# Side-chain substitutions in a minibinder against an Erysipelotrichia acylphosphatase

Target, an acylphosphatase from Erysipelotrichia: MVRKYYIFKGRVQGVGFRFTMYREATRLNLTGWVKNLYDGDVEACIQGDEQSINRLLKAMQSGHFIRIESMDVEELEVLPSESSFEMKN

Starting design, an 88-residue minibinder: SKEVERIAKKATKEALALIDKQLPLEEFKKRFEKIKEKVKKEMSGLPKQEKKQVLIIVFFKSKARLEELLKQGKITEKEFLKKLDKID

Predicted complex (target, then binder):
Amino acid sequence: MVRKYYIFKGRVQGVGFRFTMYREATRLNLTGWVKNLYDGDVEACIQGDEQSINRLLKAMQSGHFIRIESMDVEELEVLPSESSFEMKN
Amino acid sequence: SKEVERIAKKATKEALALIDKQLPLEEFKKRFEKIKEKVKKEMSGLPKQEKKQVLIIVFFKSKARLEELLKQGKITEKEFLKKLDKID
């Protein structure tokens, strides 16, 4: 069980990134949230099994129109009470 | 739920019909925003998670139709990405 904070850079807004992440994170039993930033980046907190997080990131990179050019990653403390993955504004 | 299915089917039917018209981007944007407003009103009484289910269904069905038009050569990749941005 890990919790990670991401900033995704690239072609990540206007291409269904948040919808795709919500669907895949829910399917993989991950918790957290994803949100568009005003600068064109996407930020997310993703919590759960580390292999499942890696599968999520691989699924995000396999989209024909989603292009993750780089990502910043920070480890956070786990939130044991978090039970869902949320798509924020 | 039956309410999610009803709302999503109605909105999807309208969205796909609009996509099939292959309107110029600004007219497409304007009409798609009206569909979004209708959906927002119809789902206002739903729990938060059910509202998200409606939006996900409409988005992915709309994206799939745009992908089909692209595959058929009816729209360019540039046009596909611009309309995808407006439905995201």

The site on the target comprised a helical face (Phe19, Thr20, Tyr22, Arg23), a loop from Gly14 to Gly16, a second loop bearing His64 and Phe65, and the strand residues Arg11 and Met87. The binder met it with helices 3 and 4 and its terminal Asp88.

All structures and binding effects reported here were computed, not measured. Each variant was built from, and compared with, the best design so far, termed the baseline. Substitutions always refer to the binder.

## The target's Gly14–Gly16 loop

Phe59Met, placed in the starting design, shifted predicted binding very unfavorably. The phenylalanine, on helix 3, had lain against target Gly16 and Phe19, whereas the variant could not be confidently positioned on the target. A flat ring probably suited the exposed glycine backbone and neighboring aromatic group better than a flexible chain did.

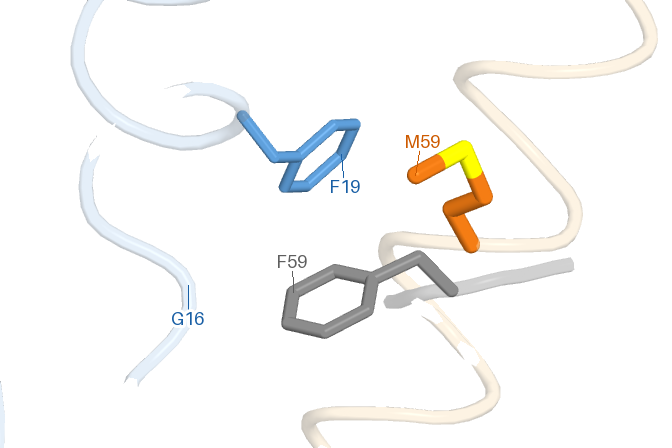
Phe59Met beside target Gly16 and Phe19, with the old side chain in gray, the new one in orange and target residues in blue. These views use one predicted model apiece and draw its polar contacts as dashes; the text goes by what most predictions agree on, which may be fewer bonds.

Taken on its own, Leu84His appeared to strongly disfavor binding in the prediction. The leucine, on helix 4, had rested on target Val15, and histidine yielded no reliable model of the complex. A polar ring was presumably a poor partner for this aliphatic side chain. The starting design remained the baseline.

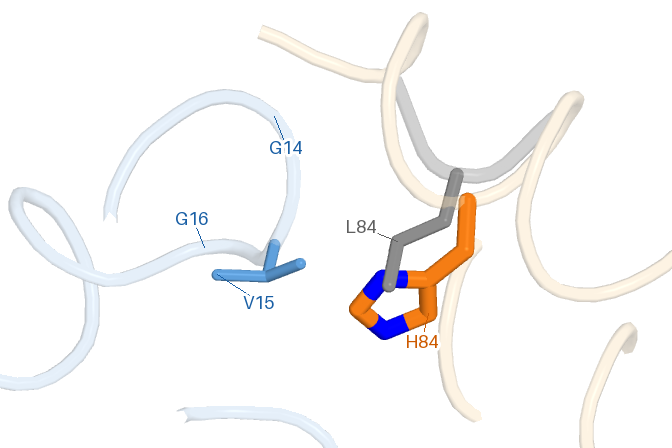
Leu84His near target Gly14, Val15 and Gly16, with the variant laid onto the earlier design's pose.

## Helix 3 and the target's helical face

With Leu55Lys, Ile56Met, Asp85Ala and Lys86Glu together, predicted binding improved. On helix 3, Met56 kept the isoleucine's contacts with target Phe19 and Tyr22 and also reached Arg23, while Lys55 still leaned on Phe19. On helix 4, Ala85 preserved the packing and backbone hydrogen bond with target Gly14, and binder position 86 made no persistent contact before or after. Binder Leu70 lost its packing against target Phe65. Methionine's longer reach was a plausible contributor, although this variant could not separate the four effects. All four were carried forward.

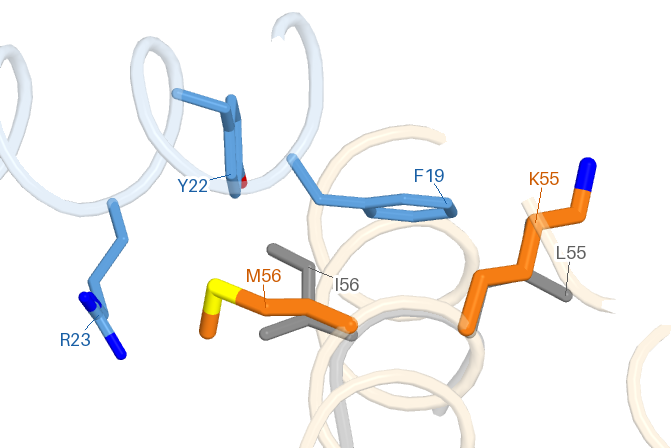
Ile56Met and Leu55Lys beside target Phe19, Tyr22 and Arg23.

The next change was Lys52Leu, and its computed effect was a tighter hold on the target. Both side chains at this helix 3 position packed against target Tyr22 and Met87. Since the partners were unchanged, the gain may have come from offering these largely nonpolar groups a hydrocarbon surface with no charge to keep hydrated. Leu52 joined the baseline.

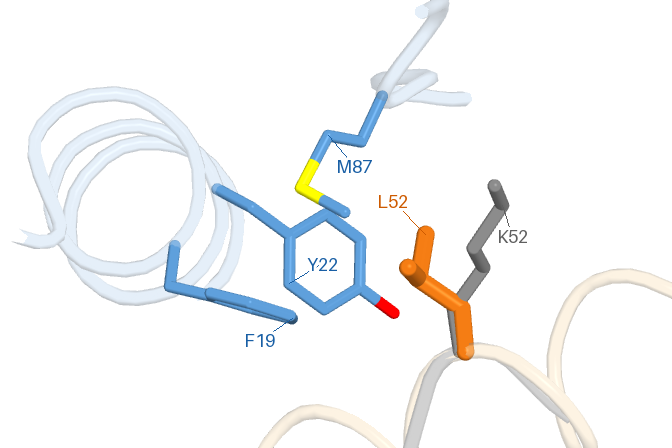
Lys52Leu beside target Phe19, Tyr22 and Met87.

Introduced into this baseline, Phe60Arg moved predicted binding sharply for the worse. The helix 3 phenylalanine had spanned target Phe19, Thr20 and Arg23, and no dependable pose emerged without it. Arginine removed an aromatic surface and would have brought a positive charge near target Arg23, either of which could have been costly.

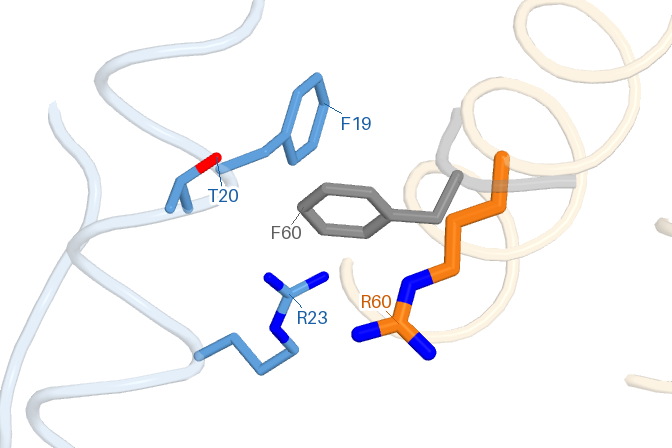
Phe60Arg beside target Phe19, Thr20 and Arg23.

As a group, Phe59Trp, Leu70Tyr, Leu84Tyr and Asp88Leu were predicted to disfavor binding heavily, and the binder's placement became uncertain. Larger rings replaced the side chains on target Gly16, Phe19 and Val15, as well as Leu70, which had only grazed target Phe65. Binder Asp88 had hydrogen-bonded to the target backbone from Gly14 to Gly16 and formed a salt bridge with Arg18, roles a leucine side chain cannot fill. Crowding and lost polar contacts were both possible causes.

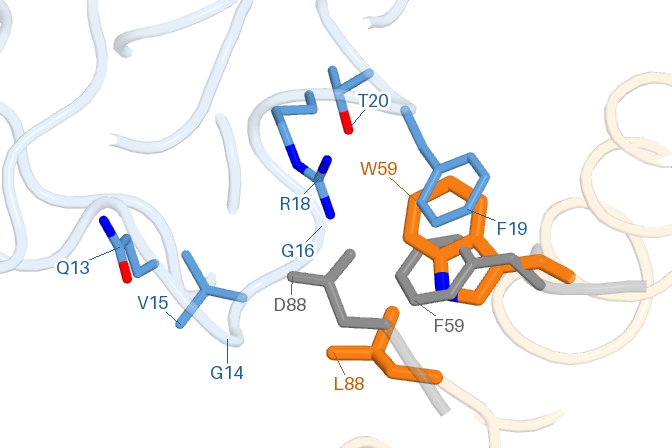
Asp88Leu and Phe59Trp near target Gly14, Val15, Gly16, Arg18 and Phe19.

For the reversion Met56Ile, predicted binding got worse. Isoleucine still touched target Phe19 and Tyr22 but no longer reached Arg23, and the salt bridge from binder Lys48 to target Glu86 disappeared. This isolated one of the four substitutions adopted earlier and suggested that a long, unbranched side chain covered the helical face better. Met56 was kept.

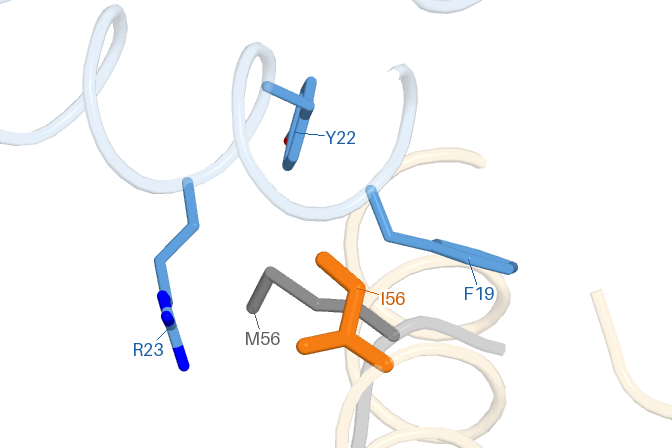
Met56Ile beside target Phe19, Tyr22 and Arg23.

The substitution Gln49Met loosened the binder's modelled hold. Glutamine, on helix 3, had hydrogen-bonded to target Tyr22, while methionine made only glancing contact with it. The likely cost was the loss of the amide's hydrogen bond with little packing in return, and Gln49 stayed.

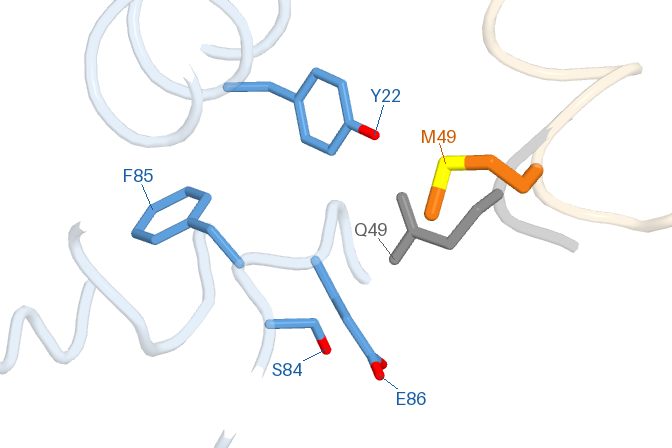
Gln49Met near target Tyr22, Ser84, Phe85 and Glu86.

## Helix 4 and its neighbors

Glu77Phe, when placed in the baseline, shifted predicted binding unfavorably. Like the glutamate, the new ring on helix 4 packed against target Phe65. Binder Glu67 gained contact with that residue, but binder Leu81 lost it. The added bulk seemed to rearrange the packing around target Phe65 without improving it.

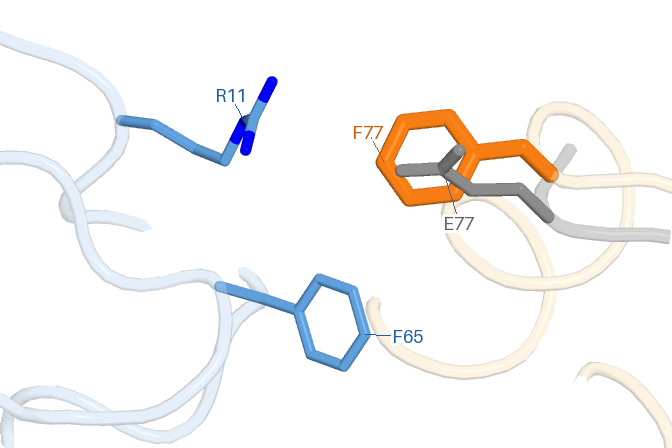
Glu77Phe near target Arg11 and Phe65.

Taken together, Leu52Met, Phe60Val, Glu77Tyr and Phe80Leu appeared highly unfavorable for computed binding, and no trustworthy complex was obtained. Binder Leu52 had contacted target Tyr22 and Met87, while Glu77 and Phe80 had both met target Phe65. Valine was probably too short to replace Phe60 across target Phe19, Thr20 and Arg23, but its share of the loss was not isolated.

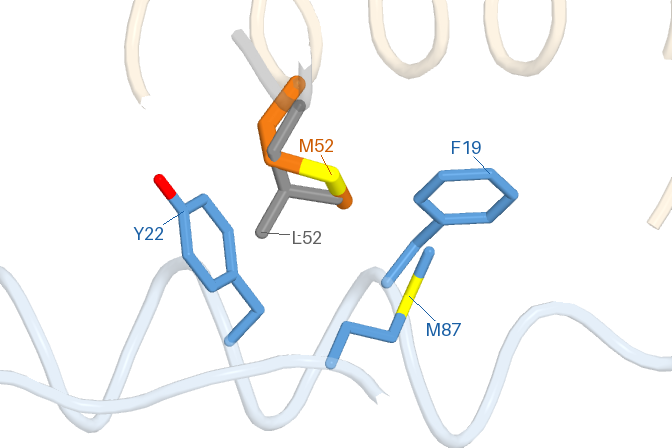
Leu52Met beside target Phe19, Tyr22 and Met87.

In the case of Ala85Val, predicted binding became far worse. Valine still packed on target Gly14, but the backbone-to-backbone hydrogen bond to that residue was gone. Both aspartate and alanine had permitted this bond, so branching close to the main chain may have hindered the approach of helix 4 to the loop. Ala85 was retained.

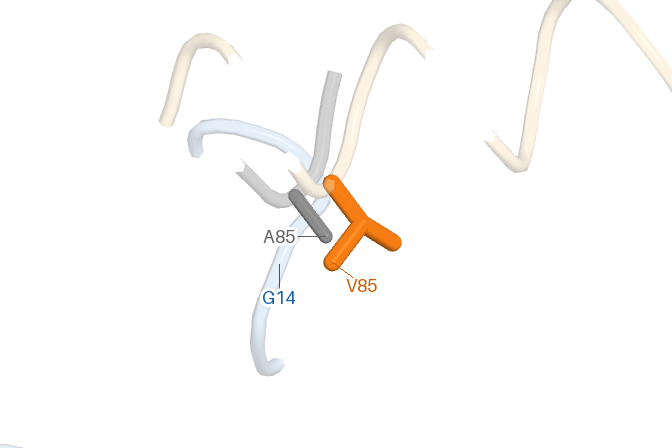
Ala85Val beside target Gly14.

The following change, Phe80Ala, tightened the predicted hold. Alanine still touched target Phe65 from helix 4, and contacts appeared elsewhere: binder Lys63 with target Phe65, Glu67 with target His64, and Leu52 with target Phe19. Binder Glu77 left target Phe65, and the salt bridge between binder Lys48 and target Glu86 was lost. Removing the large ring may have made room for the target's own ring and let helix 3 settle more closely. This variant became the baseline.

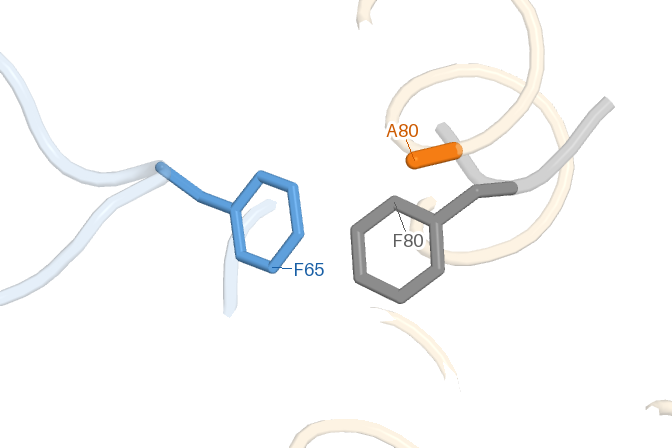
Phe80Ala beside target Phe65.

## Across the two-helix face and beyond it

Placing Gln49His, Leu52Lys, Phe60Ile and Leu84Ile in that baseline produced a large unfavorable shift in predicted binding, with no well-defined pose. The set replaced the hydrogen-bond partner of target Tyr22, returned a charge beside target Phe19, Tyr22 and Met87, and removed the ring at binder position 60. It also reshaped the side chain that now bridged target Val15 and Phe65. No single cause could be assigned.

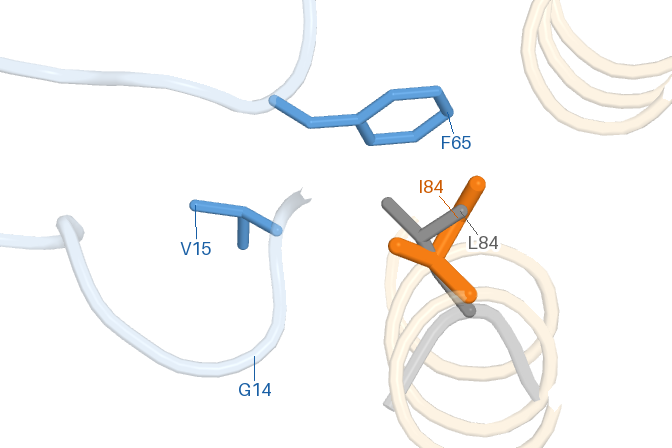
Leu84Ile near target Gly14, Val15 and Phe65.

On its own, Lys9Glu appeared binding-neutral in the prediction. Neither residue at this helix 1 position made lasting contact with the target, which probably explained why a charge reversal mattered so little. It was not carried forward.

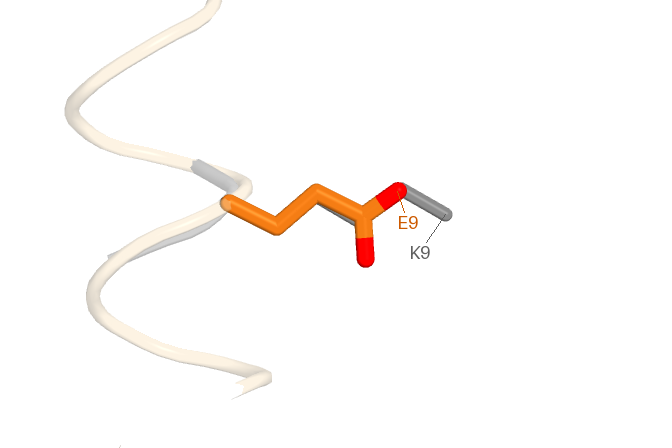
Lys9Glu, with no target residue close enough to be drawn.

As for Lys63Ala, predicted binding stayed about where it was. The helix 3 lysine had packed on target Phe65, which alanine only brushed, while binder Leu70 picked up a contact with target His64. The lysine's contribution was apparently small or offset by the new contact, and the baseline was unchanged.

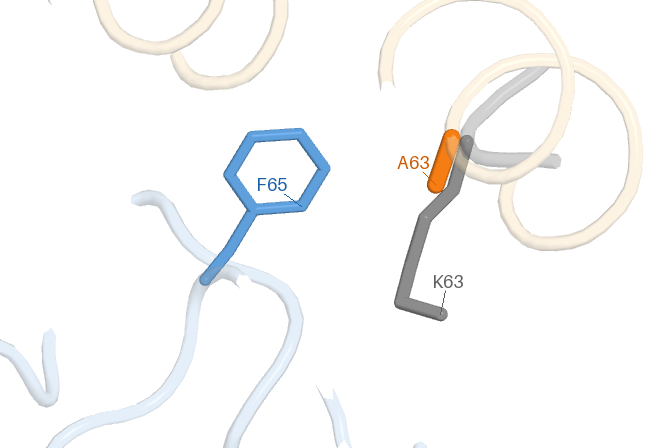
Lys63Ala beside target Phe65.

The combined change Phe60Val, Lys63Asn, Leu70Tyr and Leu84Val left the modelled hold much looser. Binder Val60 lost target Phe19 and Thr20 and scarcely reached Arg23. Binder Tyr70 gave up the leucine's packing on target Phe65 for a marginal contact with His64. Asn63 kept target Phe65, and Val84 kept both Val15 and Phe65. The contacts therefore pointed toward binder positions 60 and 70, without establishing either as the cause.

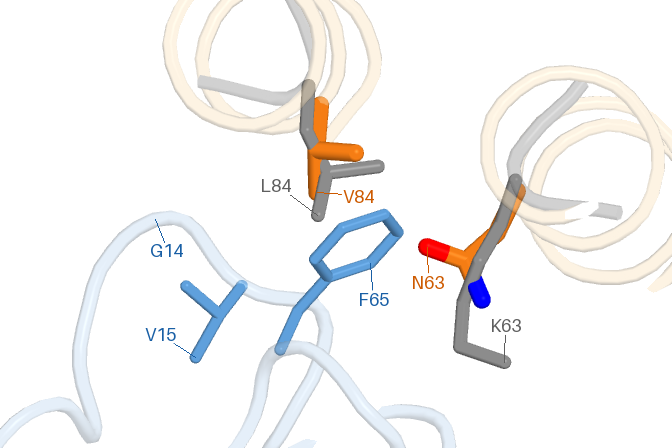
Leu84Val and Lys63Asn near target Gly14, Val15 and Phe65.

In combination, Phe60Tyr, Glu77Ala, Leu84Val and Asp88Tyr shifted predicted binding very unfavorably, leaving the pose unresolved. The set removed the carboxylates of binder Glu77, by then salt-bridged to target Arg11, and Asp88, which bonded to the target's Gly14–Gly16 backbone. It also shortened the side chain on target Val15 and Phe65 and added a hydroxyl to the ring facing Phe19, Thr20 and Arg23. Whether tyrosine alone would have been tolerated at position 60 remained unknown.

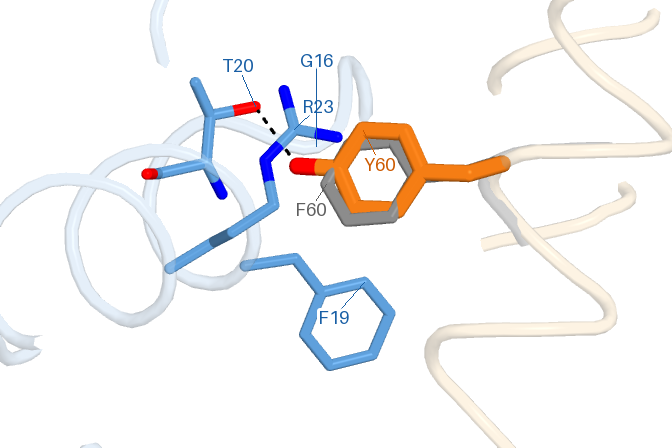
Phe60Tyr near target Gly16, Phe19, Thr20 and Arg23.

## The resulting interface

The best design was the Phe80Ala variant, which also carried Lys52Leu, Leu55Lys, Ile56Met, Asp85Ala and Lys86Glu. Its interface was modelled with confidence, and its predicted binding was far better than that of the starting design.

Final sequence: SKEVERIAKKATKEALALIDKQLPLEEFKKRFEKIKEKVKKEMSGLPKQEKLQVKMIVFFKSKARLEELLKQGKITEKEALKKLAEID

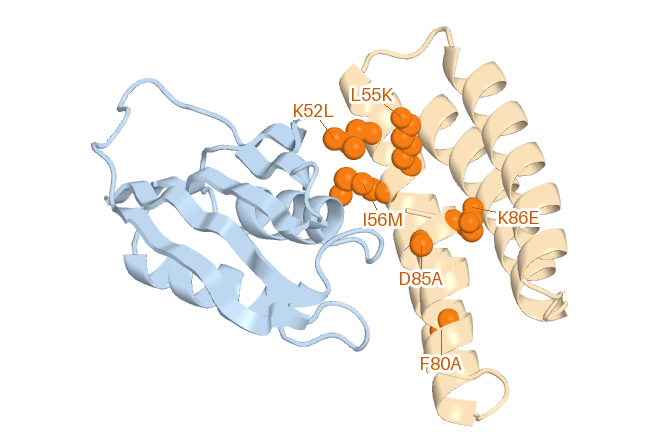
The final complex, with the target in pale blue, the binder in pale orange and side chains that differ from the start as orange spheres.

Against the target's helical face, the predictions favored nonpolar coverage centered on Phe19: leucine at binder position 52, a long methionine at 56, and phenylalanines at 59 and 60. Every variant that replaced either phenylalanine fared far worse, although only Phe59Met and Phe60Arg were tested alone. At the edge of this patch, binder Gln49 was preferred as a hydrogen-bond partner for target Tyr22.

At the target's Gly14–Gly16 loop, the predictions favored leucine over histidine at binder position 84, against Val15, and alanine over valine at 85. Binder Asp88 supplied hydrogen bonds to the loop backbone, though it was only ever replaced alongside other residues.

Around target Phe65, the predictions favored a small alanine at binder position 80, with Leu70, Leu81 and Leu84 providing packing and Glu77 pairing with target Arg11. The features to avoid were large rings at binder positions 77 and 80, positive charge at 52 or 60, and short, branched side chains at 56 and 85.